The target was the galactitol-specific EIIA component (Gat family) of a Pasteurellaceae phosphotransferase system, a pathway that couples sugar uptake to phosphorylation.

Target sequence: MVSEILIKTGISFENYSEALNHIADELIAKGFVKESYRDAVFAREANFPTGIQLEEHSVAIPHCEAEHSIKPAIYFIRPDKTLVVNRADDDGTVDAEILMALVVTNPQQQLRLLRTLFGKLQDNSFVTQLLSIQESDLSEFLKQHFEI

Starting binder, a 75-residue minibinder: SRKKRRLKKAVDKLEKKVKKGEEFTKEELKEVGKAYMDVFGIKLSGKRAVIFAKFMPGTFKNKEELIKYLYSQLN

Predicted structure:
């Protein structure tokens, strides 16, 4: 269950590491995660990459162990430029158009969120909507599709 | 239900491997992932099931906790 949806569009990053640092900065500053989140999300991504190639688009879903979380959230980012992210399913990369940082407080919540997310992401029209909906409407759209 | 029986069969295989100290295969994880999602009414395509299968075991502290969680979904 996610209690907060955070949104950022129109932001550019030089690379995925810069994006992950931005995510950590925002989540730490806003009290969603502990200081330990930064090193944990980098370590998790290195060991278990989260880049996903979908039917027509690619996304990344950075996350780490629930012990680093304070309260649940999704941080949705639609960057101006794609980011090269290592693939979850092989050794290659994807050009991620969307980042969805998942902040969960226990494993059951994480699996429920992944379950919903994978169901939604395999629908290309849903992904196209995420890419086209204006920033001011994204929070409400995401809340309608993910339980709080 | 038929979906829960499918899940139980898949989890039973994983539990046997945990008891023997064996690793899970990609096909075993794919089957458990598909069976799990079917219980919740979500039909994953083959490519999506492979990807989901890589995320599912890493969610839990260890294999025993994964198995315990999966069995809890059969009630």
């Amino acid at each position: 269950m996610v209690s907060e949806i955070l949104i950022k569009t129109g932001i550019s990053f030089e690379n995925y590491s810069e994006a992950l640092n931005h995510i950590a900065d925002e989540l730490i500053a806003k009290g969603f995660v502990k200081e330990s989140y930064r090193d944990a999300v980098f370590a998790r991504e290195a060991n278990f990459p989260t880049g996903i190639q979908l039917e027509e688009h690619s996304v990344a879903i950075p996350h780490c162990e629930a012990e680093h979380s304070i309260k649940p959230a999704i941080y949705f980012i639609r960057p101006d430029k794609t980011l090269v992210v290592n693939r979850a399913d092989d050794d290659g990369t994807v050009d991620a158009e969307i980042l969805m940082a998942l902040v969960v407080t226990n494993p059951q919540q994480q699996l429920r969120l992944l379950r919903t997310l994978f169901g939604k992401l395999q629908d290309n029209s849903f992904v196209t909507q995420l890419l086209s909906i204006q920033e001011s409407d994204l929070s409400e759209f995401l809340k309608q599709h993910f339980e709080i | 239900s038929r979906k829960k029986r499918r899940l139980k069969k898949a989890v039973d295989k994983l539990e046997k491997k945990v008891k023997k100290g064996e690793e899970f295969t990609k096909e075993e994880l794919k089957e458990v992932g598909k069976a799990y999602m079917d219980v919740f009414g979500i039909k994953l395509s083959g490519k999506r099931a492979v990807i989901f299968a890589k995320f599912m075991p890493g969610t839990f502290k260890n294999k025993e906790e994964l198995i315990k969680y999966l069995y809890s979904q059969l009630n």

The site lay along the target helix bearing Leu111, Leu114, Arg115, Phe118 and Gln122, and extended over a neighbouring strand and loops. The binder met it with its second, third and fourth helices and their connecting loops. All structures and binding changes described here were computational predictions, not observations. Each candidate was compared with the parent sequence, the best design up to that point.

Leu44Arg gave a large predicted loss. The binder's loop leucine had rested on target Phe118, whereas arginine formed a salt bridge with target Glu55 and the binder sat in a different pose. The ion pair apparently could not repay the loss of the original fit.

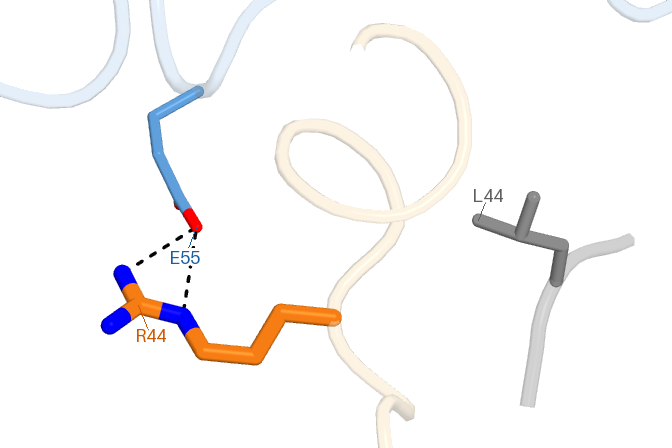
Leu44Arg near target Glu55, with the old binder laid onto the new pose; in the close-ups the old side chain is gray, the new one orange and target residues blue. Only one of the repeated predictions is pictured each time, with dashes for its possible hydrogen bonds; some don't hold up in repeat predictions, and the text doesn't count them.

With Leu44Phe, computed binding went down sharply. The ring kept the contact with target Phe118 and reached Gln122, but elsewhere binder Tyr36 lost target Leu111 and binder Ile51 lost target Ile52. Hydrophobicity alone seemed insufficient here, perhaps because the bulkier ring disturbed nearby packing.

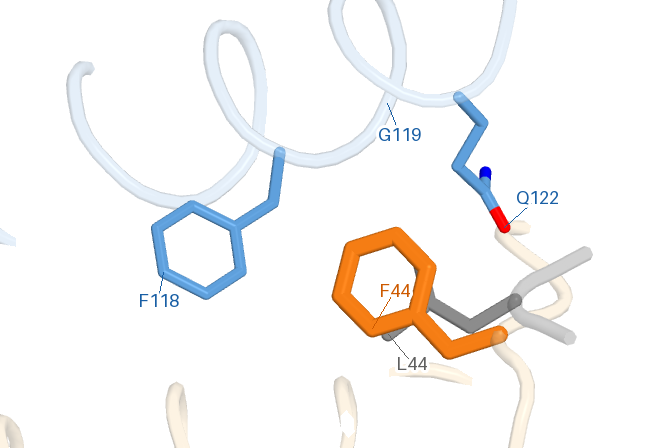
Leu44Phe with target Phe118, Gly119 and Gln122.

Arg48Lys left predicted affinity about the same. In the binder's third helix, lysine lay against target Leu54 and Gln122 as arginine had, but lacked its hydrogen bond to the backbone of target Gln53. That bond therefore appeared dispensable, and the parent sequence was retained.

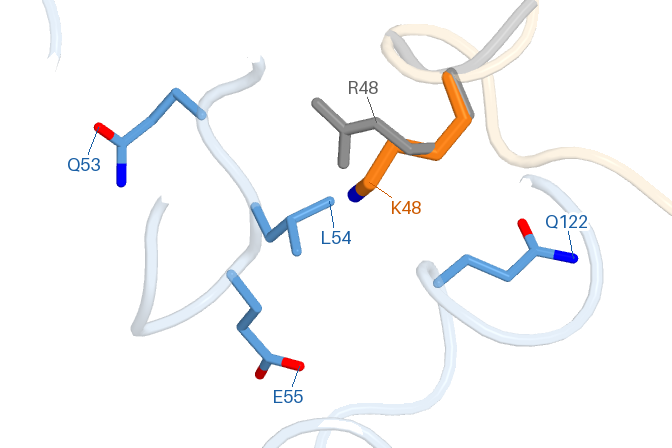
Arg48Lys with target Gln53, Leu54 and Gln122.

Phe52Gln+Phe60Tyr underperformed badly in silico. Binder Phe52 had covered target Leu111, Leu114 and Phe118, while binder Phe60, in a loop, had covered target Pro107 and Leu111. The candidate could not be placed reliably on the target. Both substitutions brought polar groups to a nonpolar surface, a plausible cost that could not be divided between them.

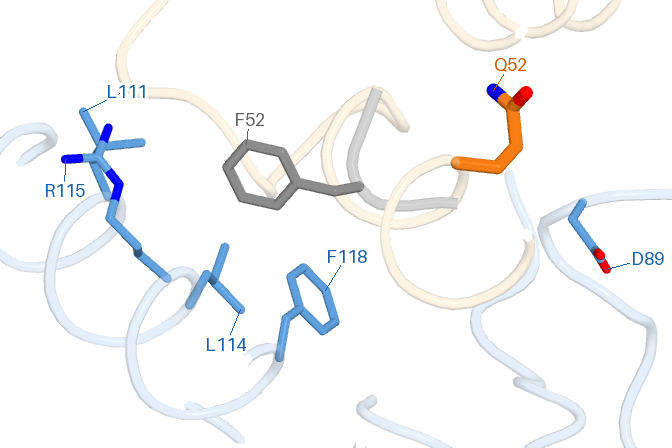
Phe52Gln with target Leu111, Leu114, Arg115 and Phe118.

Phe52Leu+Phe60Val was predicted to diminish binding greatly. Again no dependable binding geometry emerged. These replacements stayed hydrophobic but were smaller, suggesting that the surface around target Leu111 needed the size or shape of at least one of the rings.

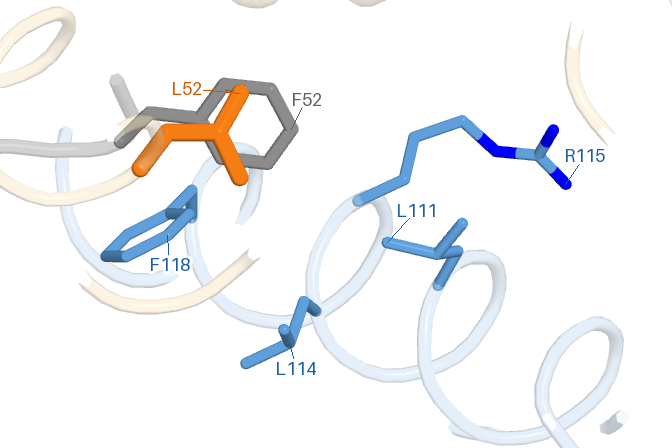
Phe52Leu with target Leu111, Leu114 and Phe118.

Predicted affinity was much lower for Phe40Leu. In the binder's second helix, phenylalanine had lain against target Arg115, which leucine only grazed, and binder Tyr36 and Met37 lost their packing on that arginine too. An aromatic face can stack against a guanidinium group in a way that a branched aliphatic chain cannot, which may explain the loss.

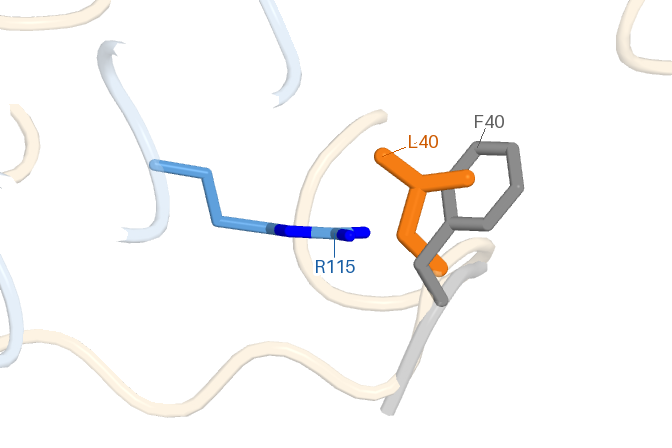
Phe40Leu beside target Arg115, with the old binder laid onto the new pose.

Lys54Glu brought a predicted loss. The binder's lysine had lain against target Asp89, but glutamate found no lasting partner, and binder Phe55 lost touch with target Ile52. Placing a negative charge near an aspartate was probably unfavorable.

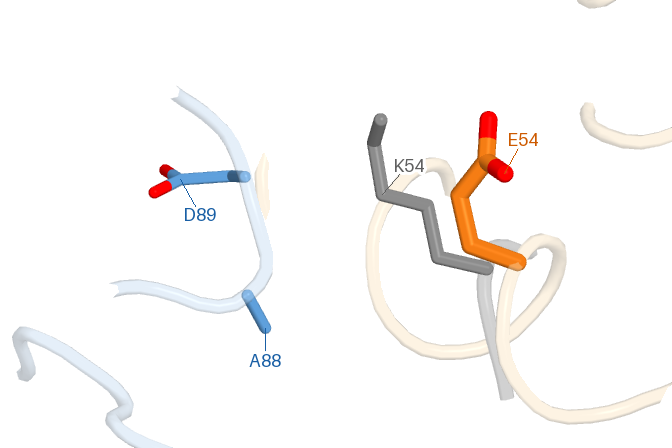
Lys54Glu with target Ala88 and Asp89.

Computed binding fell steeply with Phe52Tyr. Tyrosine kept the contacts with target Leu111, Leu114 and Phe118, reached Arg115 and hydrogen-bonded to the Leu111 backbone, while binder Phe55 lost target Ile52. The contacts alone did not explain so large a drop. Burying a hydroxyl in this nonpolar patch may have cost more than its hydrogen bond returned.

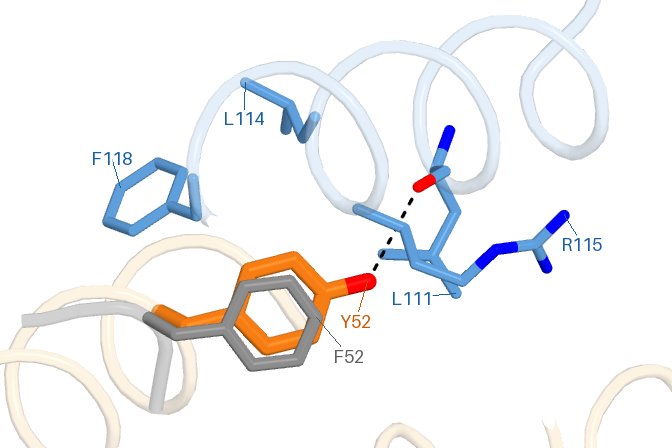
Phe52Tyr with target Leu111, Leu114, Arg115 and Phe118.

Phe40Ser+Tyr69Met produced a heavy predicted loss. The pair removed the ring beside target Arg115 and another, in the binder's fourth helix, that had met target Gln108 and Leu111. The modelled placement became uncertain. Since losing the ring at binder position 40 had been costly by itself, the effect of methionine remained unknown.

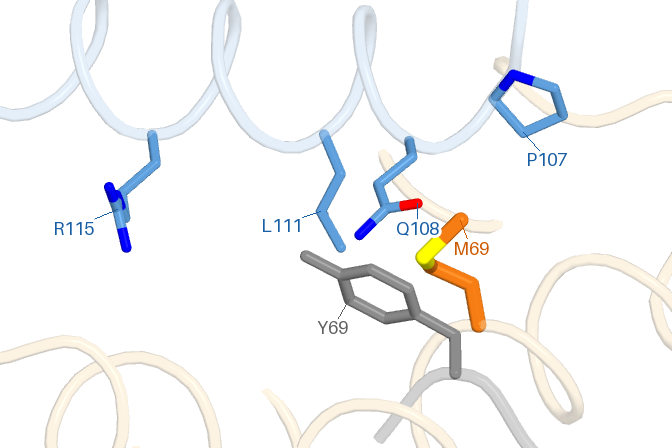
Tyr69Met with target Pro107, Gln108 and Leu111.

Thr59Lys+Phe60Ile fell far short of the parent sequence in silico. Binder Thr59 had fitted against target Pro107 and Gln110, hydrogen-bonding to the latter, and binder Phe60 had adjoined it on target Pro107 and Leu111. No trustworthy complex was obtained. A long charged chain in place of compact threonine, the missing ring, or both could have been responsible.

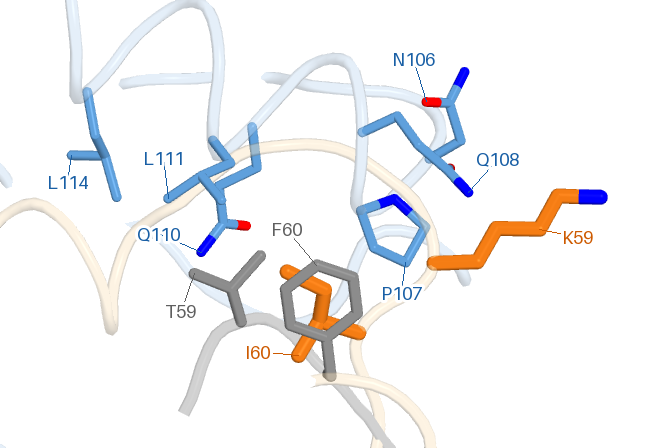
Thr59Lys+Phe60Ile laid onto the earlier design's pose, with target Pro107, Gln110 and Leu111.

Gly58Asn gave a large predicted gain. Glycine, in the binder's third helix, had scarcely reached target Arg44. The asparagine residue made a hydrogen bond to Arg44 involving the backbone and packed against target Phe48, while binder Lys54 exchanged its contact with target Asp89 for a hydrogen bond to the Ala88 backbone. Adding a side chain probably filled unused space at the rim, and may also have steadied the helix. This candidate became the parent sequence.

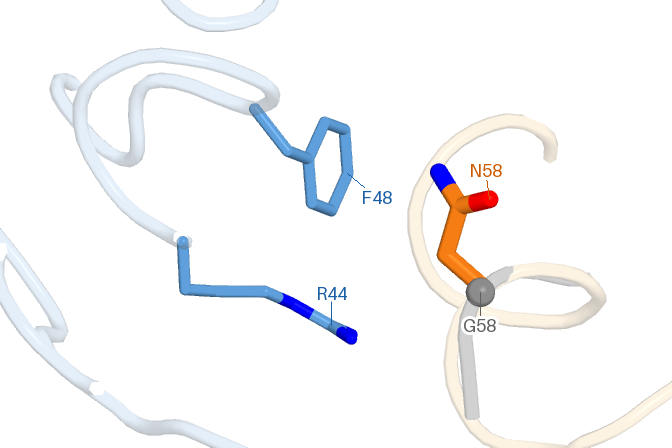
Gly58Asn with target Arg44 and Phe48.

Lys47Arg+Arg48Leu was predicted to boost binding. Leucine gave up the hydrogen bond to the target Gln53 backbone, kept the contacts with target Leu54 and Gln122, and added Phe118. At binder position 47, lysine had lacked a steady partner, and arginine lay near target Arg87, a potentially repulsive pairing. Binder Phe55 also gained target Leu114 and lost His63. Better nonpolar packing by leucine was a plausible explanation, but neither substitution was tested alone. Both joined Gly58Asn in the parent sequence.

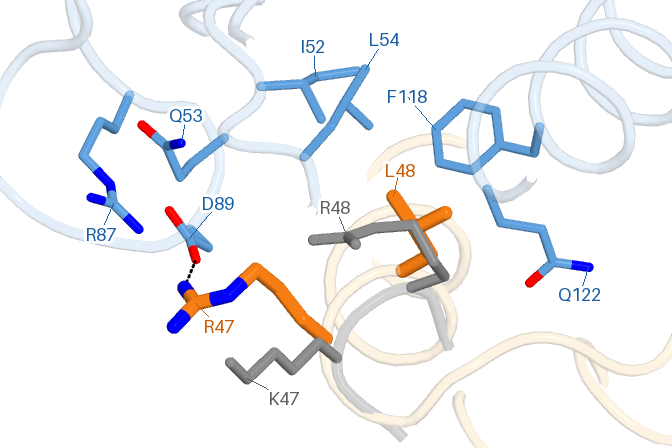
Lys47Arg+Arg48Leu with target Gln53, Leu54, Arg87, Phe118 and Gln122.

Phe40His made little difference to computed binding. Histidine preserved the packing on target Arg115 and added a hydrogen bond to it, while binder Arg47 picked up target Gln53 and binder Lys54 returned from target Ala88 to Asp89. A smaller, more polar ring seemed to serve about as well as phenylalanine. The substitution was not carried forward.

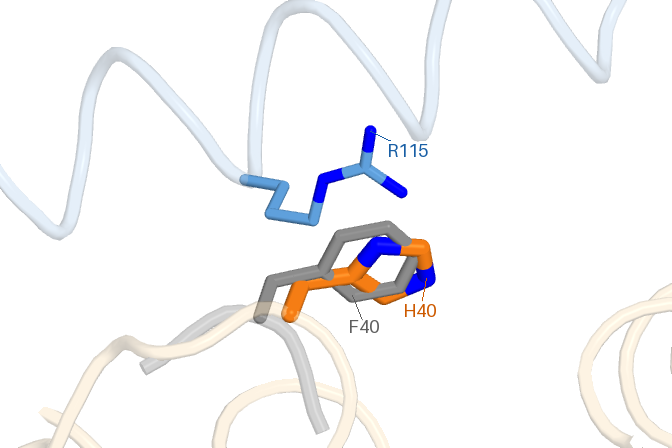
Phe40His with target Arg115.

For Phe40Leu+Phe60Leu, predicted affinity was far lower. The leucine at binder position 40 still touched target Arg115, and that at 60 met target Pro107, Gln108 and Leu111. Around them, however, binder Tyr36, Ile42 and Thr59 lost target Leu111, Arg115 and Pro107, respectively. The result echoed Phe40Leu alone, so it did not establish a separate cost for Phe60Leu.

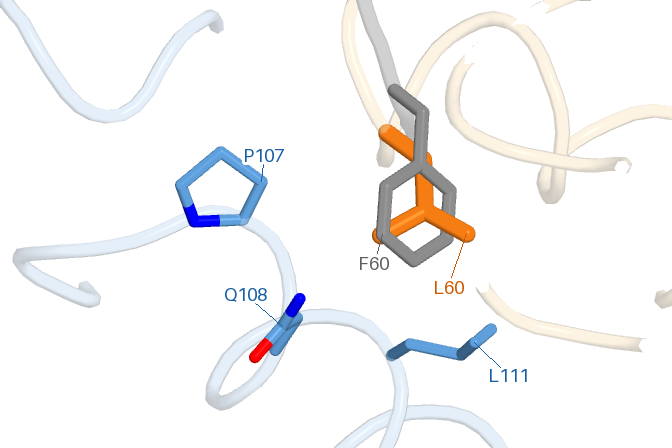
Phe60Leu with target Pro107, Gln108 and Leu111.

Tyr36Leu+Leu48Gln sent computed binding down by a wide margin. Tyrosine, in the binder's second helix, had packed on target Leu111 and Arg115 and hydrogen-bonded to the arginine, whereas leucine only brushed Leu111. Glutamine hydrogen-bonded to target Gln122 and the Phe118 backbone but lost Leu54. Binder Ser45 also lost its bond to target Gln122, and binder Met56 its contact with target Leu111. The new polar bonds apparently did not offset these losses, although the two substitutions could not be weighed separately.

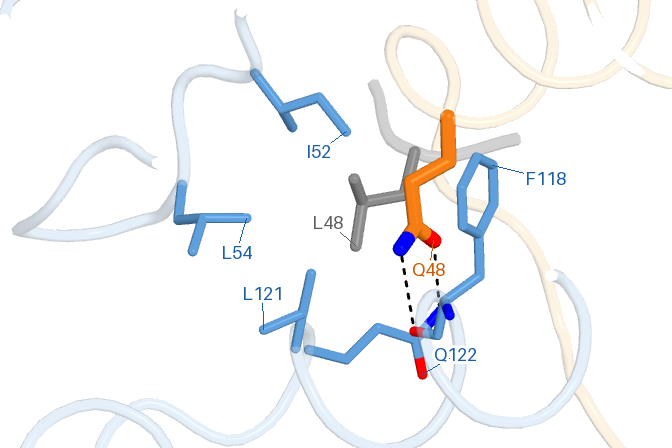
Leu48Gln with target Leu54, Phe118 and Gln122.

Phe40Tyr performed about as well as the parent sequence in silico and was not adopted. Tyrosine lay against target Arg115 as phenylalanine had. Together with the histidine and leucine results, this suggested that a flat ring mattered at this binder position and that added polarity was tolerated.

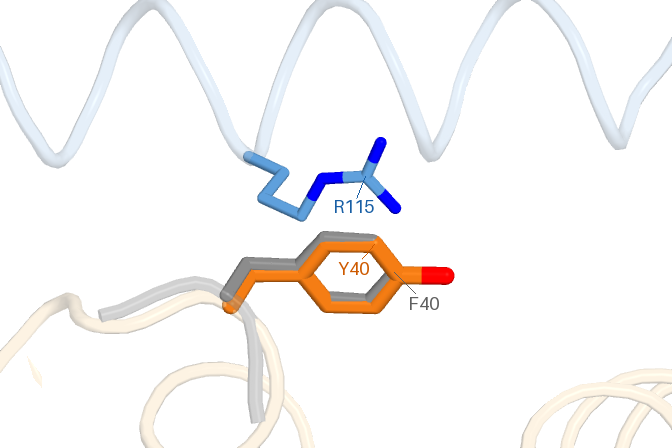
Phe40Tyr with target Arg115.

Phe52Leu+Thr59His was predicted to diminish binding. Leucine retained target Leu114 and Phe118 but no longer reached Leu111. Histidine met target His63 and hydrogen-bonded to Gln110, giving up threonine's contacts with target Pro107 and Leu111. Binder Tyr36 lost target Leu111 as well, so poorer coverage of that leucine was a likely cause, though not one attributable to either substitution alone.

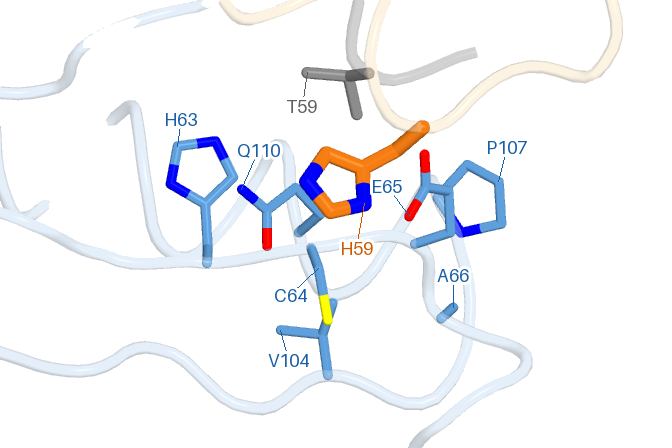
Thr59His with target His63, Pro107 and Gln110.

The best design overall was Lys47Arg+Arg48Leu+Gly58Asn, which had a confidently modelled interface and far outperformed the starting binder in silico.

Final sequence: SRKKRRLKKAVDKLEKKVKKGEEFTKEELKEVGKAYMDVFGIKLSGRLAVIFAKFMPNTFKNKEELIKYLYSQLN

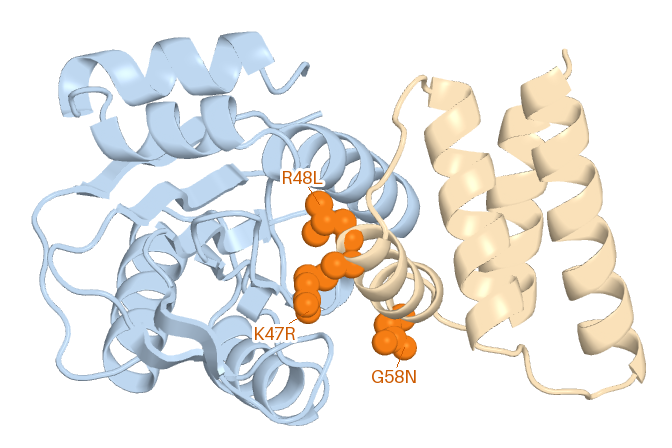
The final complex, with the target pale blue, the binder pale orange and the side chains that differ from the start as orange spheres.

Taken together, the predictions favored close nonpolar coverage of target Leu111, Leu114 and Phe118. Binder Phe52 spanned that patch and did not tolerate an added hydroxyl, and Leu44 suited target Phe118 better than a larger or charged residue. Target Arg115 called for a ring at binder position 40, whether phenylalanine, tyrosine or histidine. Binder Tyr36, Thr59, Phe60 and Tyr69 also surrounded target Leu111 and seemed worth keeping, although they were changed only in pairs. Binder Ile51 and Phe55, which extended the packing toward the target's strand and loops, and the backbone hydrogen bonds from binder Lys43 and Ser45 to target Gln122 were not tested directly.

At the rim, the predictions favored asparagine over glycine at binder position 58, facing target Arg44 and Phe48, and leucine at 48 in combination with arginine at 47. They argued against an acidic residue near target Asp89, against trading the interface rings for smaller aliphatic chains, and against giving up a snug fit for an extra hydrogen bond or salt bridge.